# Reshaping a nanobody against a CoA-binding protein

Our target is a CoA-binding protein from Spirochaetales.

Target sequence: MTNPAERTVVVLGASDRTDRYSNRAVKELLAHGFKTIPVHPTVKTVYGLPVVPNLDSISPGVDTLTVYVSSQHASPMKESILKLKPKRVIFNPGAENEELEKALDREGIPWMHTCSLVLLSTGRF

Starting nanobody, numbered sequentially: EVQLVESGGGLVQAGESLRLSCAASGSIESLFLYGWYRQPPGKQREGVAAIAYNNIAAYAESVKGRFAISKANAKNTVYLQMNSLRPEDTAVYYCKVLKGADFYWGQGTQVTVSS

Backbone model:
């Protein structure tokens, strides 16, 4: 099992509102020892982490992009997501995005429809 | 506030089955995630199975194919069907739910599997 501290996880749509799944995802990723980069256009911090306003400043070496934004919001980010070249993309419930999935297929980037919180809870992340 | 009551534990022989139940009460609207965890003797508590509000589920490798998590929304109850039990499945089993900022835990139910 790869050391979580060596695996960078980008949380697209990370919220500072504690009633949001993406907020829980940041909390649980930290608790499991992953290097976590929350991304949101206007949120400044989440659990003491600086929030990055977009994907363009994130360095290569991303293990997982976990998506919590709807297709309407994520589709304009397609080029940035492809440039990020994550080892995989997780579309959490409600984030399913056929256009992006086809683009990921063309680039050979694996993706899945699942729930990051479920994977984290069971050691399957 | 959420209260969780586990039931269904007991002593069984290897190869037998048990079904655990966890009934949730209190402020149970909008629960995000339901999970089963276990603490084997002398070991850290570990996640066993989890199910999201939309029925996406996952299992620890050690139980995959033998255990099944399900929920009955009308009863606010989550279940763990445990088949083909082994002595190493012996543990206190805990129900956990996630609501808002907080996790809520049950008090645990003992499962003992003898050879």

All the structures and binding effects that follow are computed predictions, not experimental findings.

## 1. Y59P

We begin in the binder's CDR2 with Y59P, replacing a tyrosine that only grazes the target's Thr122 and Arg124. The model says this mutation weakens the interface, so the starting design remains our parent sequence. Proline grazes the same residues, but the binder's neighbouring Ala58 loses contact with Thr122. Proline's constrained backbone may distort this strand.

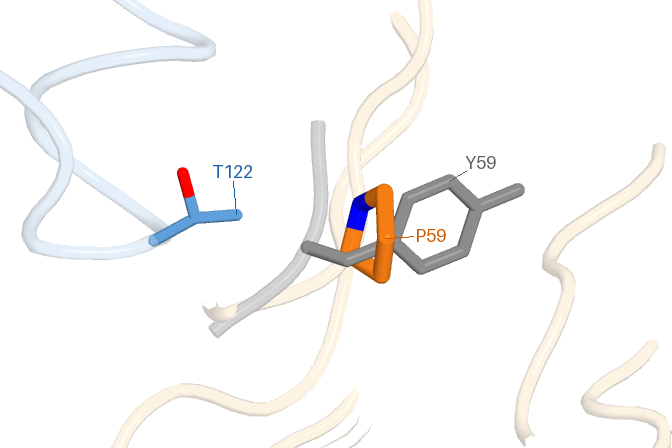
Y59P beside Thr122, with the old side chain in gray, the new one in orange and the target in blue. The close-ups each come from a single predicted structure, whose polar contacts are dashed; the text goes by what most predictions agree on, which may be fewer bonds.

## 2. S30G

In CDR1, S30G removes a serine side chain that has no lasting contact with the target. Predicted binding is stronger than for the parent sequence, and we carry the mutation forward. Gly30 just brushes the target's Tyr21, while the binder's Leu98 leaves the target's Arg24. These contacts don't explain the gain; perhaps glycine lets the loop bend more comfortably.

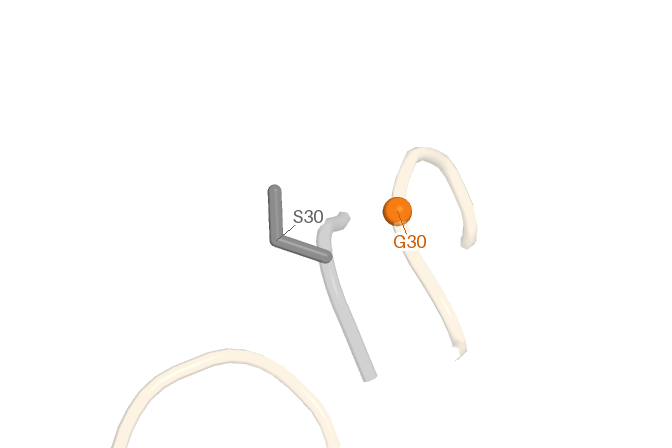
S30G, with no target residue near enough to draw.

## 3. F32W

The binder's Phe32 rests against the target's Tyr21 and Cys115, and F32W gives it a larger ring system. The modelled grip loosens sharply, so we keep phenylalanine. Tryptophan touches Tyr21 and Leu117 on the target, and nearby contacts rearrange, with the binder's Leu33 coming off the target's Val118. The extra bulk plausibly displaces its neighbours.

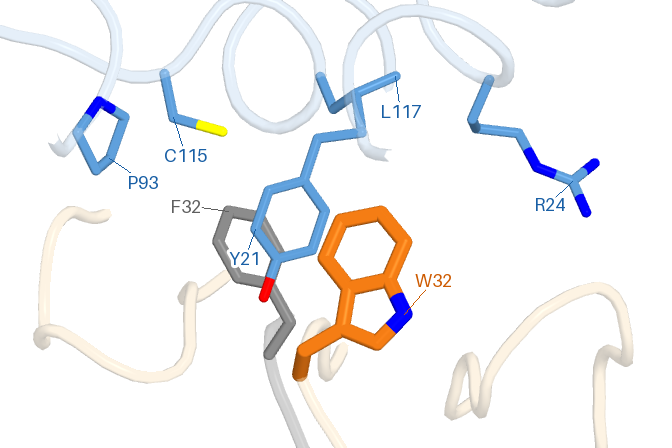
F32W among the target's Tyr21, Arg24, Pro93, Cys115 and Leu117.

## 4. A50F

Next, A50F puts an aromatic ring in CDR2, where alanine's methyl group meets Val118 on a target helix. According to the model, the interface becomes much weaker, and we drop the mutation. The nanobody can no longer be placed reliably, so we have no new contacts to inspect. A reasonable guess is that the ring has no room.

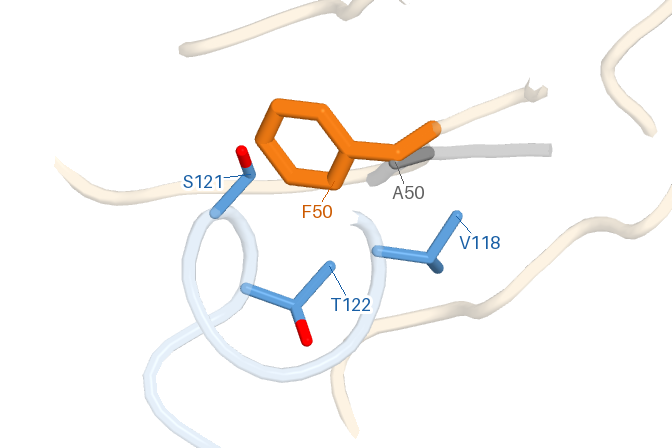
A50F with the target's Val118, Ser121 and Thr122.

## 5. G30V+L33S

This step changes CDR1 twice, with G30V+L33S. Gly30 skims the target's Tyr21, and Leu33 lies against its Leu117 and Val118. Computed binding falls far below that of the parent sequence, and neither mutation stays. No trustworthy bound arrangement emerges. Serine may give up hydrophobic packing, or valine may restrict the loop, but we cannot separate the two.

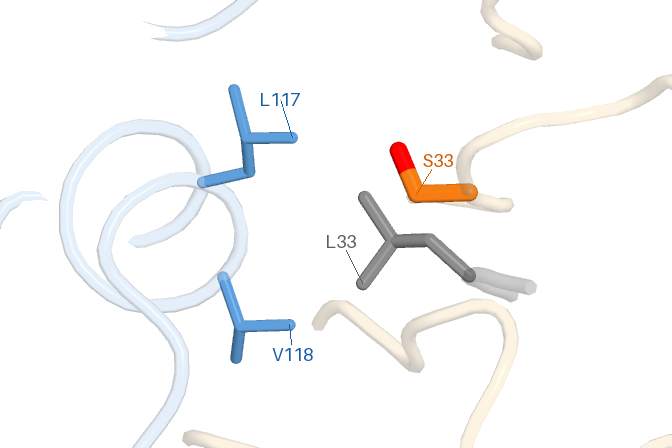
L33S with the target's Leu117 and Val118.

## 6. A58T+A101K

Now consider A58T+A101K. In CDR2, Ala58 touches the target's Thr122; in CDR3, Ala101 touches its Thr18 and makes a backbone hydrogen bond to its Arg24. The predicted grip loosens greatly, so both alanines remain.

Yet Lys101 keeps the old contacts, and Thr58 adds the target's Val118 and Leu119, so contacts alone don't account for the loss. Threonine might crowd the helix, or lysine's positive charge might sit poorly near Arg24.

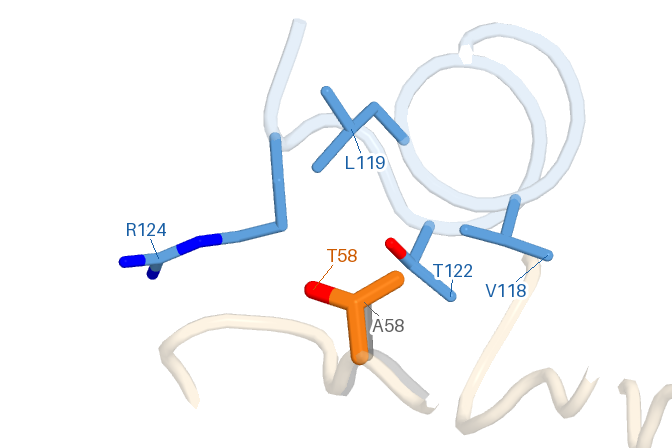
A58T with the target's Val118, Leu119, Thr122 and Arg124.

## 7. A50Y

With A50Y, the binder's alanine facing the target's Val118 becomes a ring with a hydroxyl group. The model says this weakens the interface severely, and Ala50 stays. As with phenylalanine, the position of the bound nanobody is uncertain. A polar tip offers no rescue, which suggests that size is the difficulty.

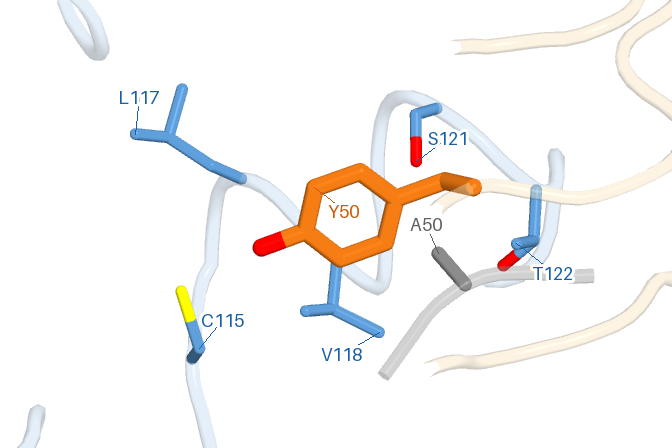
A50Y with the target's Cys115, Leu117, Val118, Ser121 and Thr122.

## 8. F32L

Back in CDR1, F32L swaps the ring lying on the target's Tyr21 and Cys115 for a smaller, branched side chain. Binding is expected to be much weaker than for the parent sequence, so we set it aside.

Leucine still meets Tyr21 and adds a backbone hydrogen bond to it, but loses Cys115. The binder's Leu98 shifts from the target's Tyr21 to Arg24, as it does with Trp32. Since larger and smaller replacements both fare poorly, this site probably prefers phenylalanine's particular shape.

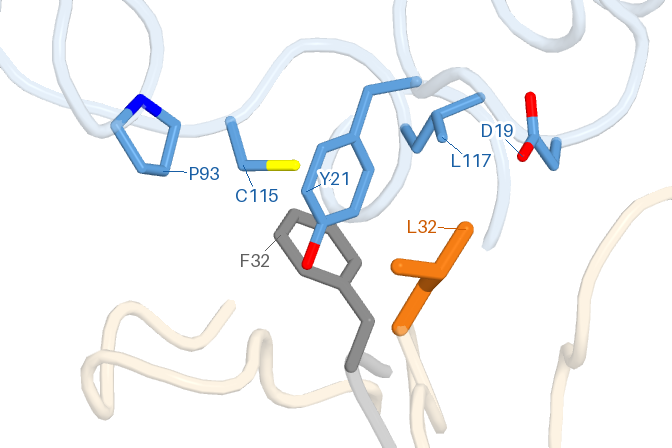
F32L among the target's Asp19, Tyr21, Pro93, Cys115 and Leu117.

## 9. L31I+A101P

Our next pair is L31I+A101P. The binder's Leu31 has no persistent target contact, while Ala101 meets the target's Thr18 and hydrogen-bonds to its Arg24 through the backbone. The modelled grip tightens, and this variant becomes the parent sequence.

Ile31 still has no steady partner, Pro101 preserves alanine's contacts, and the binder's Leu98 regains Arg24. Proline may hold CDR3 in a useful shape, or isoleucine may settle CDR1; the credit belongs to the pair.

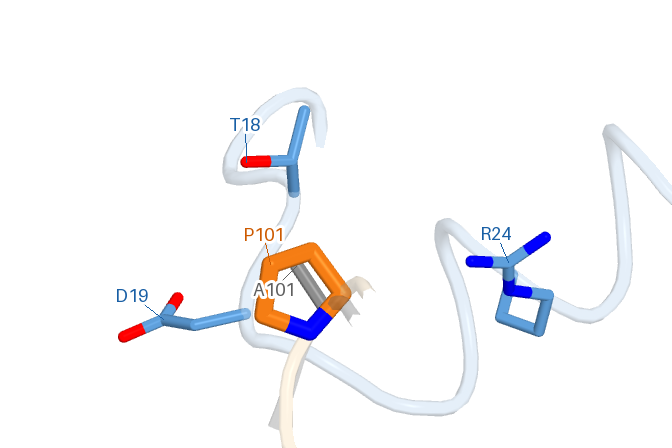
A101P with the target's Thr18, Asp19 and Arg24.

## 10. A50L+P101H

A50L+P101H replaces both the alanine against the target's Val118 and the proline contacting its Thr18 and Arg24. The model reports a much weaker interface, and we take neither mutation. It also finds no dependable way to seat the nanobody. Crowding by Leu50 would fit the other substitutions there, although histidine in place of proline could contribute too.

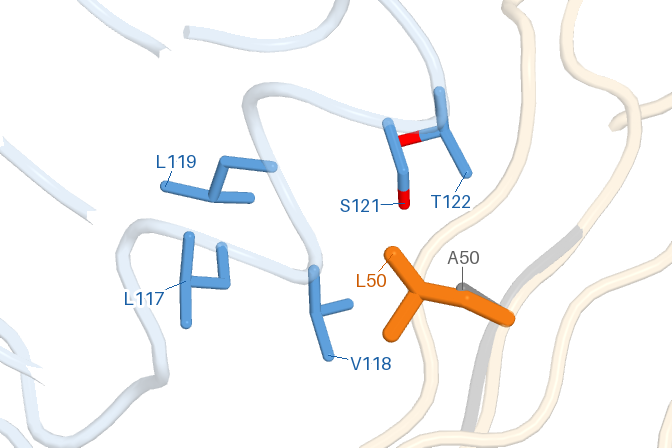
A50L laid onto the parent sequence's pose, beside the target's Leu117, Val118, Leu119, Ser121 and Thr122.

## 11. A52S

A52S adds a hydroxyl to a CDR2 alanine that lightly touches the target's Val118. Predicted binding seems level with the parent sequence, which we retain. Serine brushes the target's Cys115 and Val118, and the binder's Ile56 picks up Cys115. The hydroxyl apparently fits without finding a hydrogen-bond partner on the target.

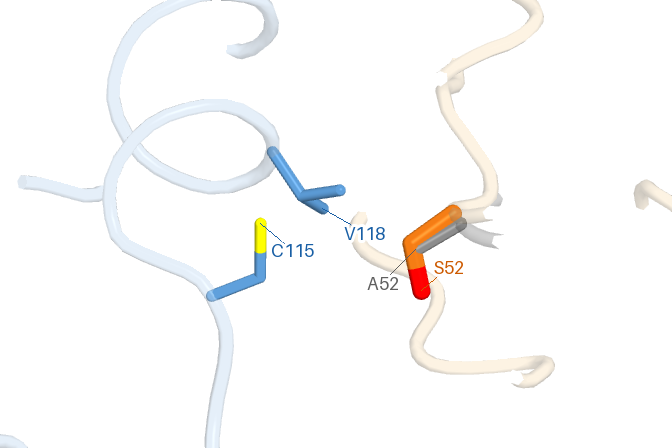
A52S with the target's Cys115 and Val118.

## 12. F103T

In CDR3, Phe103 leans on the target's Arg24, and F103T makes it small and polar. The computed grip tightens, so threonine joins the parent sequence.

Thr103 hydrogen-bonds to Arg24, while the binder's Pro101 gives up its backbone bond to that arginine. The binder's Phe32 also trades the target's Cys115 for Asp19, Arg20 and Arg24. Arginine is a good hydrogen-bond donor, so a hydroxyl may suit it better than the ring does, though the repacking around Phe32 could matter as well.

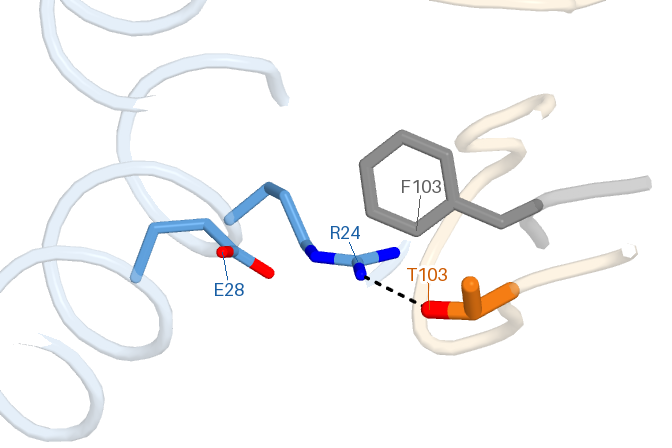
F103T with the target's Arg24 and Glu28.

## 13. A52S

A52S comes up again in the new parent sequence, where the binder's Ala52 now sits against the target's Cys115. The model says the interface is about as strong as before, and we keep alanine. Serine only skims the target's Cys115 and Val118, while the binder's Ile56 gains the target's Pro93. These small shifts may cancel.

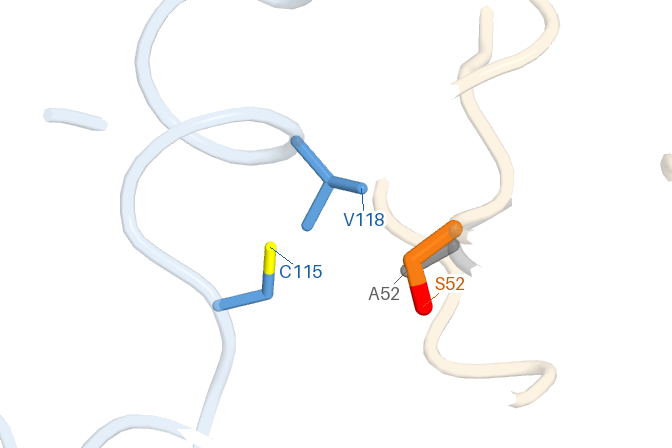
A52S beside the target's Cys115 and Val118.

## 14. A57T

Further along CDR2, A57T enlarges a residue in glancing contact with the target's Val118. Expected binding strength roughly matches that of the parent sequence, which stays as it is. Threonine makes the same faint contact, so its added atoms probably lie outside the interface.

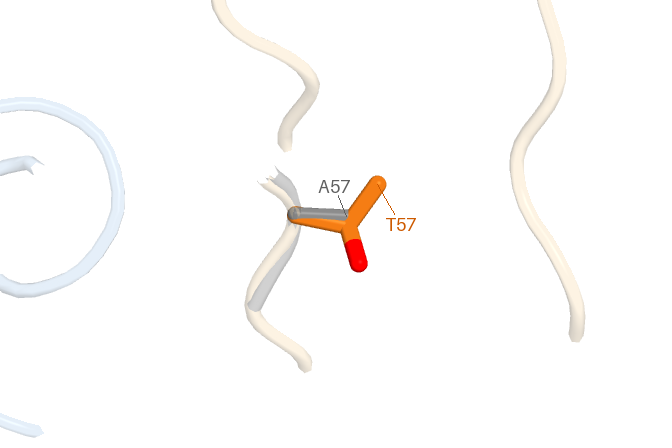
A57T, with no target residue close enough to show.

## 15. N54D+N55D

N54D+N55D puts two negative charges into CDR2. Asn54 rests on the target's Pro93, and Asn55 has no regular target partner. The predicted grip neither tightens nor loosens, and the asparagines remain.

Asp54 keeps Pro93, and Asp55 stays unengaged. The binder's Ile56 also reaches Pro93, while its Phe32 loses the target's Leu117. Neither aspartate forms a salt bridge with the target, which may be why the charges matter so little.

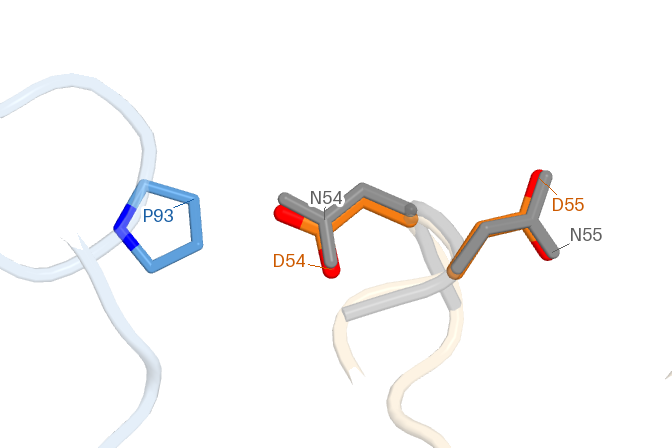
N54D+N55D with the target's Pro93.

## 16. I51V

I51V trims one carbon from a CDR2 residue that scarcely reaches the target's Val118. In the model, this leaves the interface intact with no clear gain, so Ile51 stays. Valine grazes Val118 just the same, suggesting that the missing carbon does little for binding.

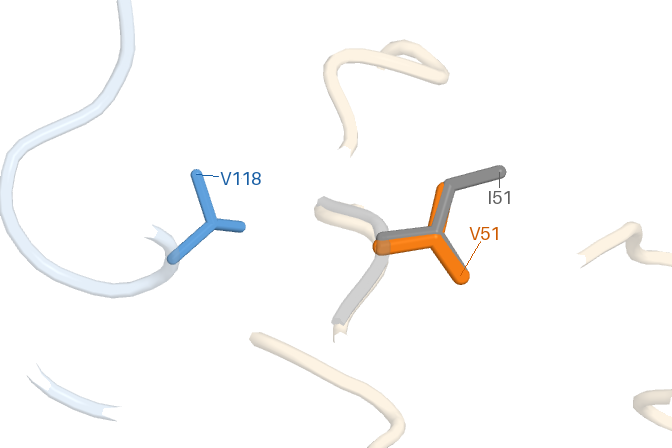
I51V with the target's Val118.

## 17. L98A

L98A shortens the CDR3 leucine that lies against the target's Arg24 and Glu28. Predicted binding is weaker than for the parent sequence, and we keep leucine.

Alanine hardly reaches Arg24, and the binder's Lys96 now sits near that like charge. The binder's Phe32 loses the target's Asp19 and Arg20, and framework Tyr37 loses its hydrogen bond to the backbone of the target's Ser121. Leucine probably braces the interface by covering the hydrocarbon stems of Arg24 and Glu28.

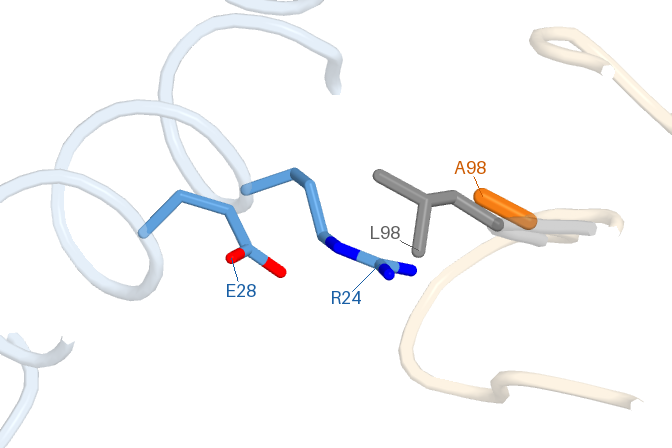
L98A with the target's Arg24 and Glu28.

## What this target wants from a binder

Our best design comes from step 12 and carries S30G+L31I+A101P+F103T. It is predicted to bind far better than the starting nanobody, with a confidently modelled interface.

Final sequence: EVQLVESGGGLVQAGESLRLSCAASGSIEGIFLYGWYRQPPGKQREGVAAIAYNNIAAYAESVKGRFAISKANAKNTVYLQMNSLRPEDTAVYYCKVLKGPDTYWGQGTQVTVSS

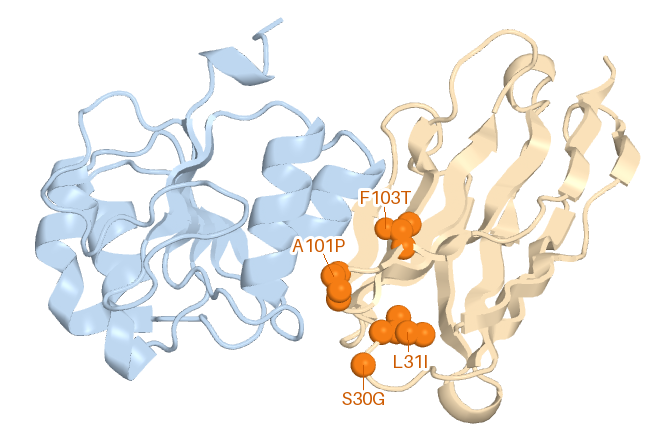
The final complex, with the target in pale blue, the binder in pale orange and the side chains that differ from the start as orange spheres.

So what do the predictions favor? Against the target's Leu117 and Val118, they favor close hydrophobic packing, with a small alanine at binder position 50 and probably leucine at 33, although Leu33 is never changed alone. By the target's Tyr21, they favor phenylalanine at binder position 32 over tryptophan or leucine.

Around the target's Arg24, they favor a CDR3 that combines packing from Leu98 with hydrogen bonds from Thr103 and the backbone of Gly100 and Asp102. The binder's Gly30 and its Ile31 and Pro101 pair also help, possibly through loop shape. Binder positions 51, 52, 54, 55 and 57 accept the modest changes tried, without clear benefit.

Finally, the predictions argue against bulk at binder position 50, proline at 59, a shortened side chain at 98, and the pairs G30V+L33S and A58T+A101K. That last pair adds contacts and still fares much worse, so this target seems to reward how well a side chain fits more than how much it touches.